Researcher: The target is a bacterial TraR/DksA C4-type zinc finger protein: MPLKKKDLKRFRDLLEEKKAALLQNAQRTLHEDMALDSADLPDEMDLASSEYLQSFTFRLRGREKTFLKKIDHALAKLDGGSFGVCEECSEEISLKRLDARPETALCIRCKEDQEKVEKAYG

The starting minibinder is: MSEIERLRQRRREEMAELLARVMRAYLEAGRQAGEDPEEVMNGLSPALRAAMEYIDAAIPSERIERLKASFERLMREDLEAYRAEFQ

Structure prediction before any mutation:
Amino acid sequence: MPLKKKDLKRFRDLLEEKKAALLQNAQRTLHEDMALDSADLPDEMDLASSEYLQSFTFRLRGREKTFLKKIDHALAKLDGGSFGVCEECSEEISLKRLDARPETALCIRCKEDQEKVEKAYG
Amino acid sequence: MSEIERLRQRRREEMAELLARVMRAYLEAGRQAGEDPEEVMNGLSPALRAAMEYIDAAIPSERIERLKASFERLMREDLEAYRAEFQ
């Protein structure tokens, strides 16, 4: 089922909206990071909690970066004319799936197959 | 309470608040990306435990009680909504 030009514009707008929300969310958590100052005389609990926060923030940034790459990849596919085509099997990705996850590179079947392999390997 | 203890309490409240925001952002990032909520929770679980221990060590205050309620809501309501959407 080929995508119409109005569908492609709608998905571009949706991807741009998701990108803006992601970047705004990242900015909000970034400017609120706290560094412990020795003048505050932090105890062992304060230092351990700061290390957990920094570690967790780093993992969050990694997940955000991965999601941003998926969004940018989907936007590039819109520009290149391959948006909505599964990268594994080359079949069209359903509108329902694209409406929910416009950043997806795989149809639901190939995504499920990929997840089975990843779980069996781990 | 001494000035040093007051500074430590304020710092702990701010740190706990930031932890709660980061954990919520982590859950929301997984939800937006369509990730399996159980896999997202596996990544959260150690940080959530550490955050609860940190909050339990803090001097009680209305701010801390609101943070505890926020964590409880996160685990009871927001995660269940995410699980339902994933289905």

Where do they meet?

Modeller: Every structure and binding effect here is calculated, not measured. Binder helices 1 and 2 cover a hydrophobic stretch of the target that includes L53, F56 and F67. Binder arginines meet the target's acidic D40, D43 and D46, while binder E35 pairs with target R63.

Researcher: In the first trial, would A to L at binder position 29 be preferred over the starting design?

Modeller: Yes, it is predicted to bind far better and becomes the incumbent. Alanine only grazes target L60 and R63, whereas leucine rests against R63, E64 and F67. It probably fills space between the aromatic ring and the carbon stems of those charged side chains.

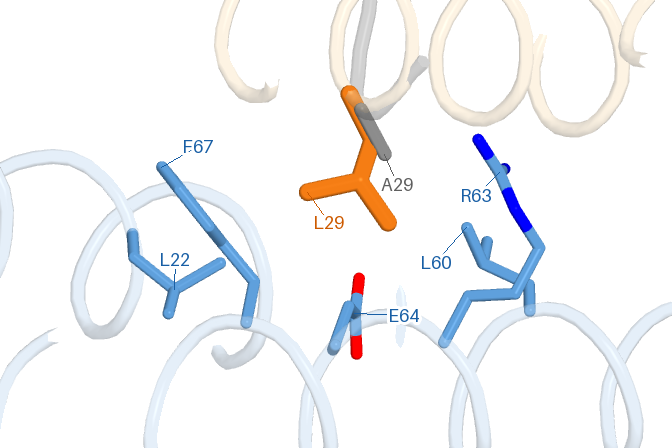
A to L at position 29 near target R63, E64 and F67, with the old side chain gray, the new orange and the target blue. Here and below, any dashes link polar atoms that lie close in one sampled model; only those that persist from model to model count as bonds in the text.

Researcher: Is R to M at position 11 predicted to be the better binder?

Modeller: No, predicted worse, so it is dropped. Methionine touches target L41, P42 and M45 but gives up arginine's salt bridge to D46. Binder R12 also loses its bridge to target D43. This acidic patch seems to favor positive charge.

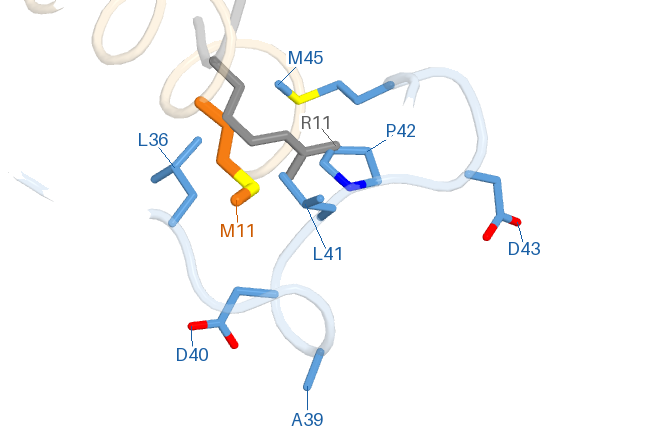
R to M at position 11, near target L41, P42 and M45.

Researcher: Tighter or looser after R to A at position 11 and A to N at position 25?

Modeller: Much looser, by prediction, and neither is kept. Asparagine adds a hydrogen bond to target T29, but alanine has no lasting contact and the bridge to target D46 goes. Losing arginine plausibly hurts again, though the substitutions aren't separated.

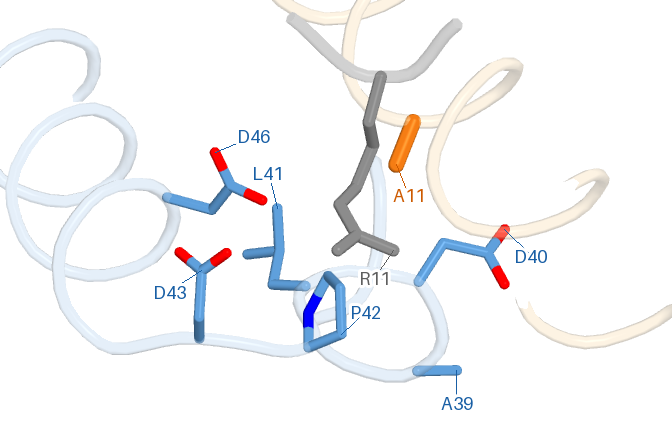
R to A at position 11, near target D40, D43 and D46.

Researcher: Evaluate A to L at position 25: better, worse or equivalent?

Modeller: A worse binder in the model, so alanine stays. It sits lightly by target T29 and L60, while leucine leans on target N25. Binder M23 and A50 lose their contacts with target F56 and Y52, suggesting that bulk here disturbs the fit elsewhere.

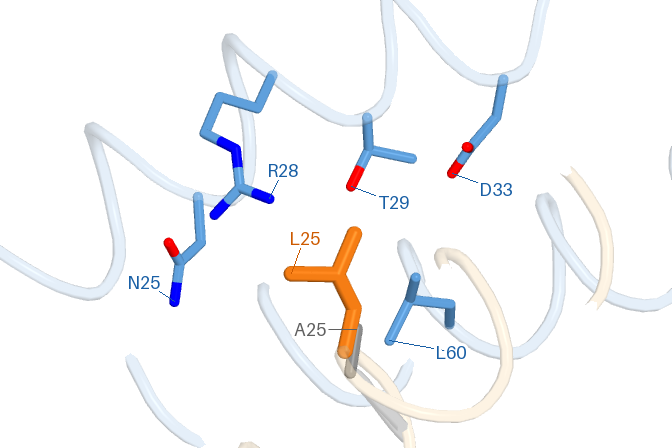
A to L at position 25, near target N25, T29 and L60.

Researcher: Would L to Q at position 29 with P to D at position 46 be preferred?

Modeller: No, the incumbent is expected to bind better. Glutamine hydrogen-bonds to target R63 but leaves F67. Aspartate loses proline's faint contact with target Y52, and the binder shifts. Reduced hydrophobic contact is a possible cause.

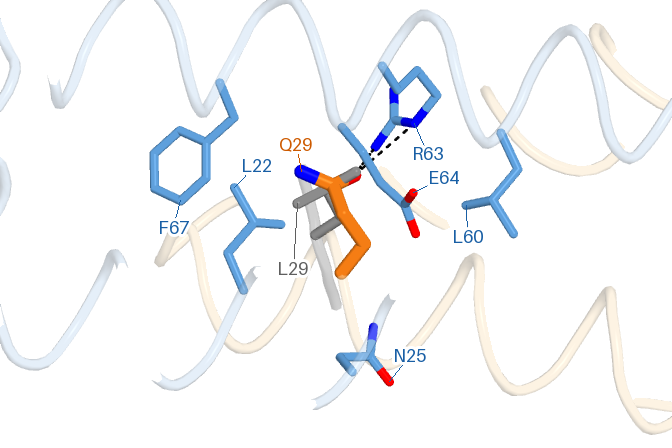
L to Q at position 29, near target R63, E64 and F67.

Researcher: Is A to L at both positions 47 and 50 predicted to bind better?

Modeller: Yes, predicted better, and both carry forward. Position 47 now reaches target Y52 as well as F56, while position 50 moves from Y52 to S49. Binder R21 also gains a salt bridge to target D33 and a hydrogen bond to R28's backbone. The leucines may cover this aromatic surface more fully, though their separate shares are unknown.

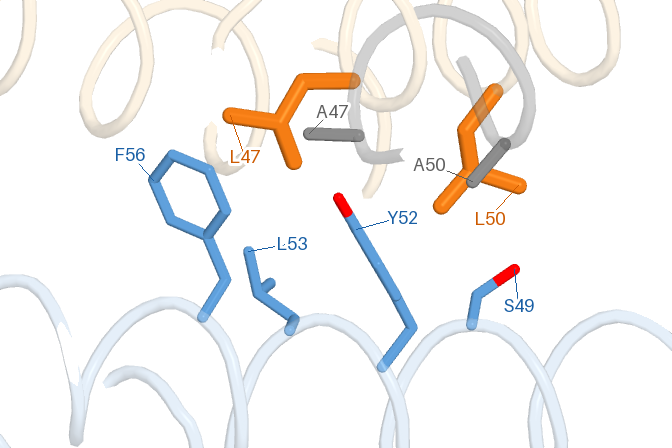
A to L at positions 47 and 50, near target S49, Y52 and F56.

Researcher: Tighter or looser after E to D at position 28 and G to L at position 34?

Modeller: Neither, really, in the prediction, so the incumbent stays. Aspartate trades contact with target N25 for a salt bridge to R28, and leucine reaches target A100 and R101, which glycine hardly meets. Binder R21 loses its bridge to target D33, so gains and losses may cancel.

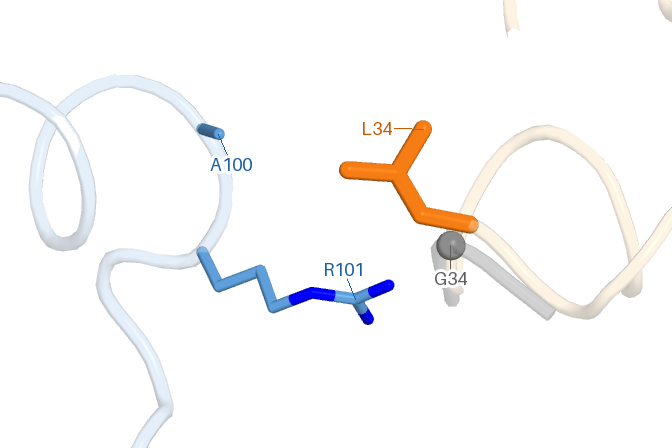
G to L at position 34, near target A100 and R101.

Researcher: How do you rate E to F at position 39 with E to R at position 53?

Modeller: Equivalent as modelled, and not adopted. Position 39 goes from brushing target K119 to no stable contact. Position 53 lies against target M45 with either charge, which suggests its carbon stem makes the contact.

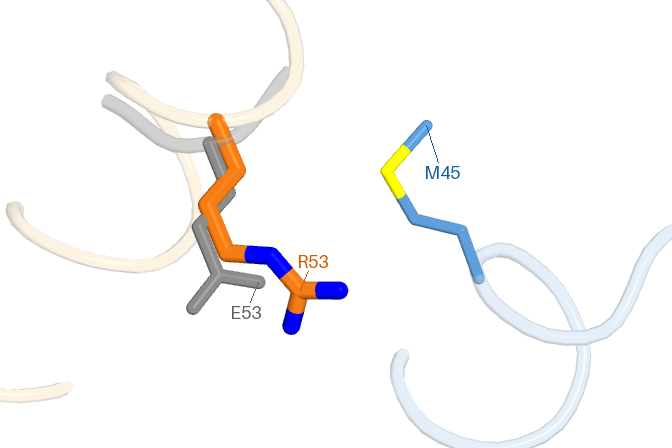
E to R at position 53, beside target M45.

Researcher: Would M to L at position 15 with E to Q at position 35 be preferred?

Modeller: No, the incumbent is predicted to bind far better. Methionine skims target S49, while leucine meets the charged D46. Glutamine reduces the salt bridge with target R63 to a neutral hydrogen bond. Either change could be costly.

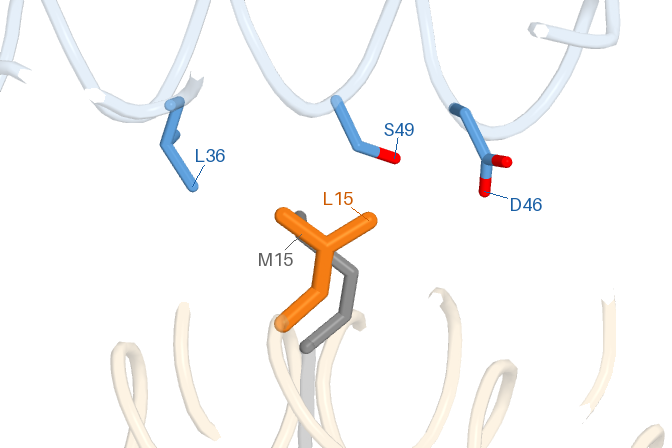
M to L at position 15, near target D46 and S49.

Researcher: Is L to D at position 50 with Y to G at position 54 predicted to be better?

Modeller: No, predicted far worse, and both are discarded. Tyrosine covers target M45 and hydrogen-bonds to D46 and S49; glycine does none of that and tends to destabilize helices. Aspartate leaves target S49 for Y52, bringing charge beside an aromatic ring. Both may contribute.

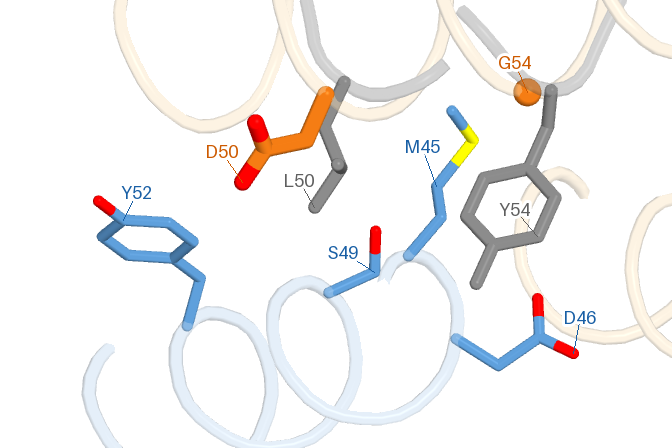
L to D at position 50 and Y to G at position 54, near target M45, D46, S49 and Y52.

Researcher: Tighter or looser after R to A at position 24 and Y to A at position 26?

Modeller: Tighter, by prediction, making this the incumbent. Binder R24 lies close to target R28, so alanine probably relieves repulsion between positive charges. Position 26 gives up target R63 but keeps F56, and binder L44 gains contact with F56. Neither substitution can be credited alone.

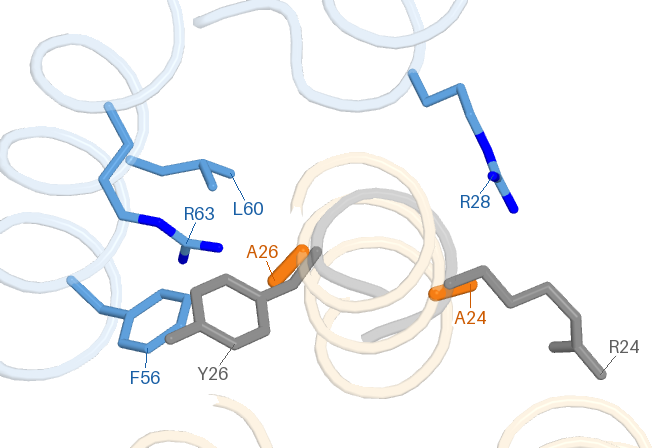
R to A at position 24 and Y to A at position 26, near target R28, F56 and R63.

Researcher: Evaluate L to H at position 18 with V to L at position 22.

Modeller: Equivalent in the model, so the incumbent stands. Histidine leaves target M34 and L53 and hydrogen-bonds to E32. Position 22 keeps target T29 and F56 but exchanges M34, L53 and T57 for E32. New polar contacts, including a salt bridge from binder R21 to target E32, may offset the lost hydrophobic ones.

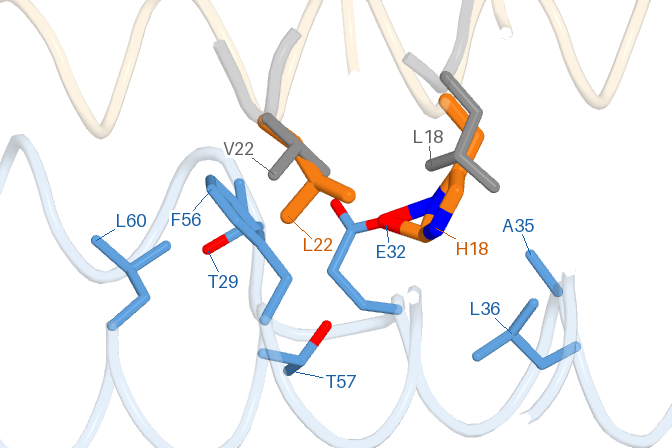
L to H at position 18 and V to L at position 22, near target T29, E32 and F56.

Researcher: Would R to E at position 10 with L to Y at position 29 be preferred?

Modeller: No, the incumbent is expected to bind far better. Binder R10 has no regular target partner, while L29 nestles among target L60, R63 and E64. Tyrosine may be too large there, but the variant can't be placed reliably, so the cause is uncertain.

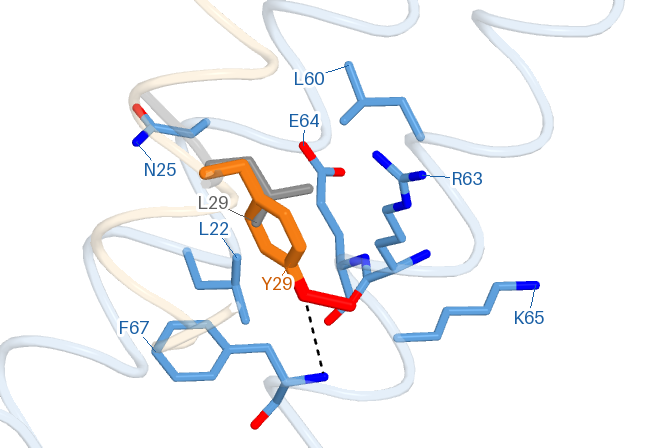
L to Y at position 29, near target L60, R63 and E64.

Researcher: Is R to S at position 21 with G to Y at position 34 predicted to be better?

Modeller: No, predicted far worse, and neither is kept. Binder R21 lies along target R28 and hydrogen-bonds to its backbone, which serine is probably too short to reproduce. Binder G34 only brushes target R101. With no dependable binding arrangement, the new contacts are unknown.

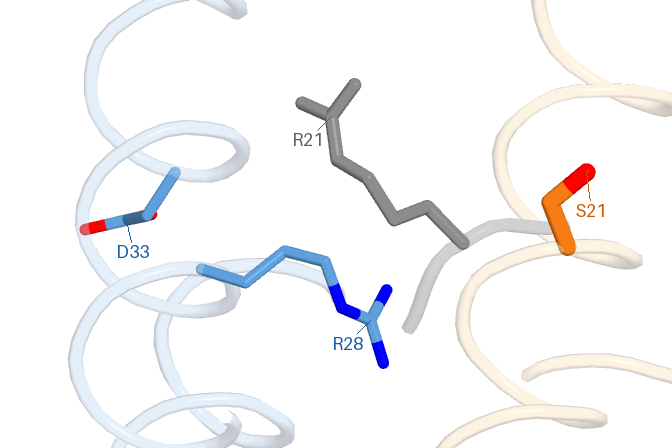
R to S at position 21, near target R28 and D33.

Researcher: Tighter or looser after A to E at position 26 and L to Q at position 29?

Modeller: Much looser in the prediction, so both are dropped. The original residues meet target F56 and L60 respectively. Polar replacements plausibly suit that hydrophobic surface poorly, although the variant's position is too uncertain to confirm this.

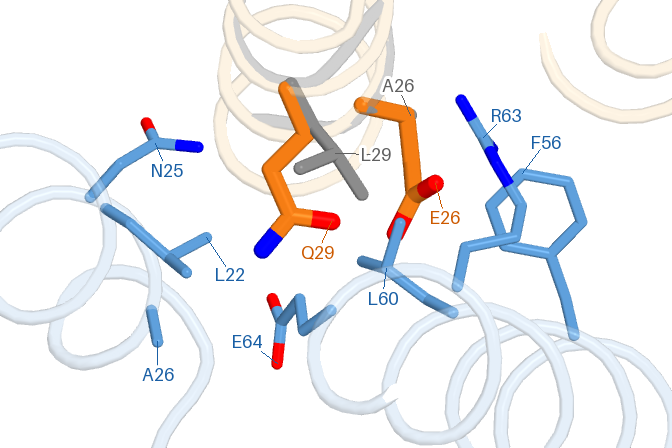
A to E at position 26 and L to Q at position 29, laid onto the earlier design's pose near target F56, L60 and R63.

Researcher: Evaluate E to Q at position 35 by itself.

Modeller: A far worse binder as modelled, so glutamate stays. The variant has no trustworthy placement. Glutamine is similar in size but neutral, which points to the salt bridge with target R63 as important. That loss may also explain the earlier result with position 15.

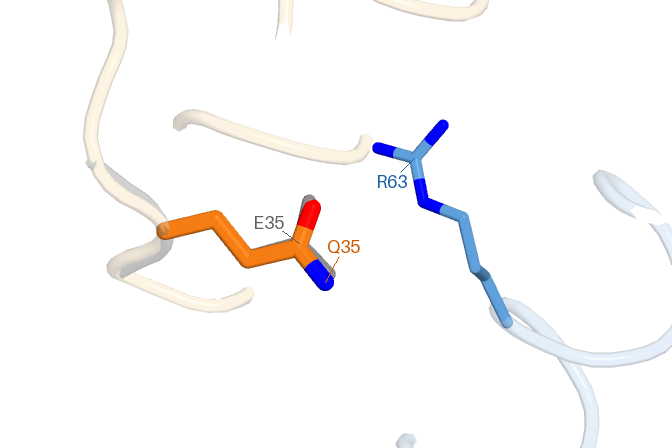
E to Q at position 35, laid onto the earlier design's pose beside target R63.

Researcher: Would R to I at position 21 be preferred?

Modeller: No, the incumbent is predicted to bind far better, and the variant's placement is again doubtful. Isoleucine's side chain cannot donate a hydrogen bond to target R28's backbone. Arginine's reach and polar tip probably matter, consistent with the serine trial.

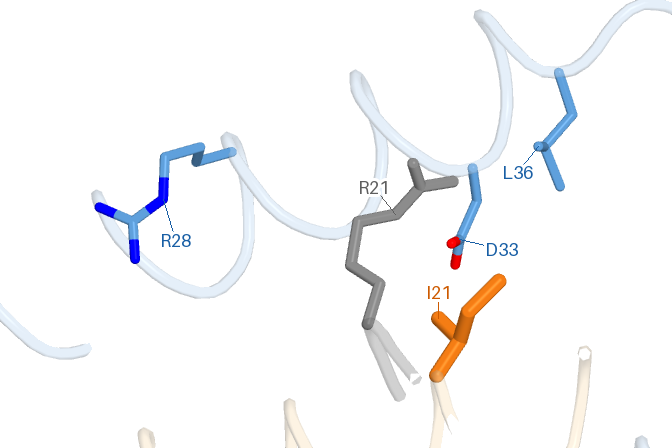
R to I at position 21, near target R28, D33 and L36.

Researcher: Is L to A at position 18 with A to N at position 33 predicted to be better?

Modeller: No, predicted far worse, and neither carries forward. Position 18 loses target M34 and L53 and scarcely reaches E32. Asparagine keeps target F67 and adds T66 and hydrogen bonds with R63 and K70. These apparently don't compensate for the lost leucine contacts and binder R21's release of target R28.

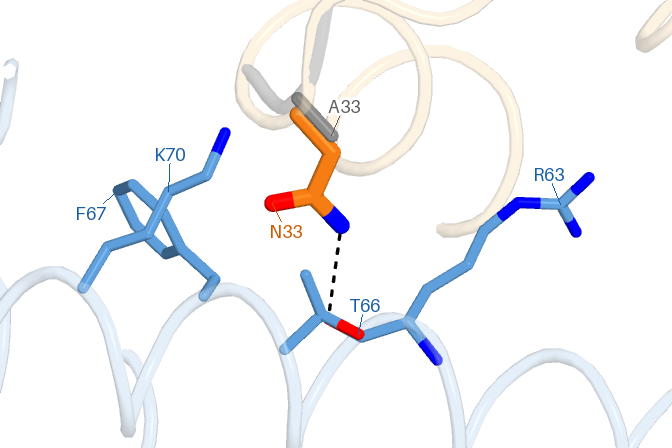
A to N at position 33, with the old binder laid onto the new pose, near target R63, T66, F67 and K70.

Researcher: Tighter or looser after L to V at position 7 and R to S at position 11?

Modeller: Much looser, by prediction, so the incumbent remains. Position 7 is marginal either way, grazing target L41 before and A39 after. Serine hydrogen-bonds to target D46 and the D40 backbone but lacks arginine's salt bridges to D43 and D46. Lost charge is the likelier cause, fitting the methionine and alanine trials.

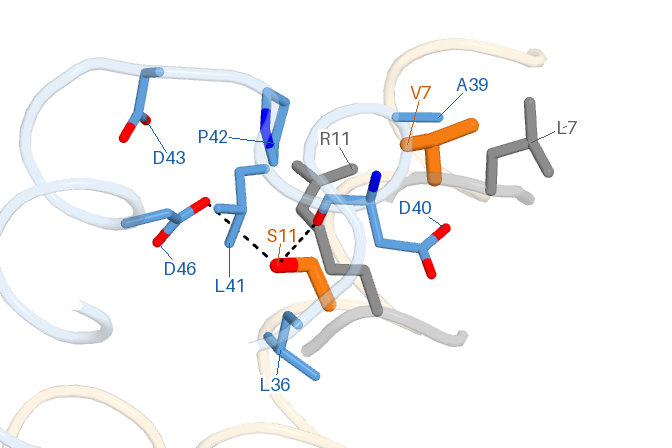
L to V at position 7 and R to S at position 11, near target A39, D40, D43 and D46.

Researcher: Which design is best overall?

Modeller: The incumbent, predicted to bind far better than the start, with a confidently modelled interface. It carries A to L at positions 29, 47 and 50, R to A at position 24, and Y to A at position 26.

Its sequence is: MSEIERLRQRRREEMAELLARVMAAALELGRQAGEDPEEVMNGLSPLLRLAMEYIDAAIPSERIERLKASFERLMREDLEAYRAEFQ

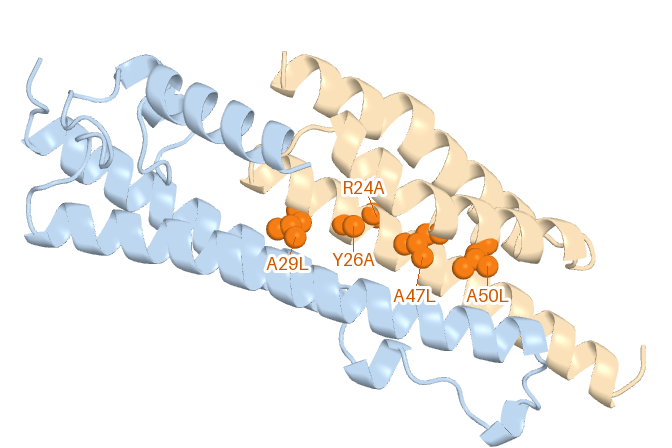
The final complex, with the target pale blue, the binder pale orange and side chains that differ from the start as orange spheres.

Researcher: What does this target want from a binder?

Modeller: The predictions favor a hydrophobic middle with well-placed charges around it. The clearest gain is binder L29, against target L60, R63 and E64. Single substitutions also support binder R11 at target D43 and D46, R21 at the backbone of target R28, E35 opposite target R63, and a small residue at position 25.

Paired substitutions give less direct support to binder L47 and L50 along target S49, Y52 and F56, to Y54 at target M45 and D46, and to alanines at positions 24 and 26. Binder L18 and V22 cover target M34 and L53, though histidine and leucine together are tolerated there.

The predictions argue against neutralizing binder R11, R21 or E35. More tentatively, they discourage a positive charge at position 24, an acid at 26, and glutamine or tyrosine at 29. Extra contacts at the edges bring no predicted gain in these trials.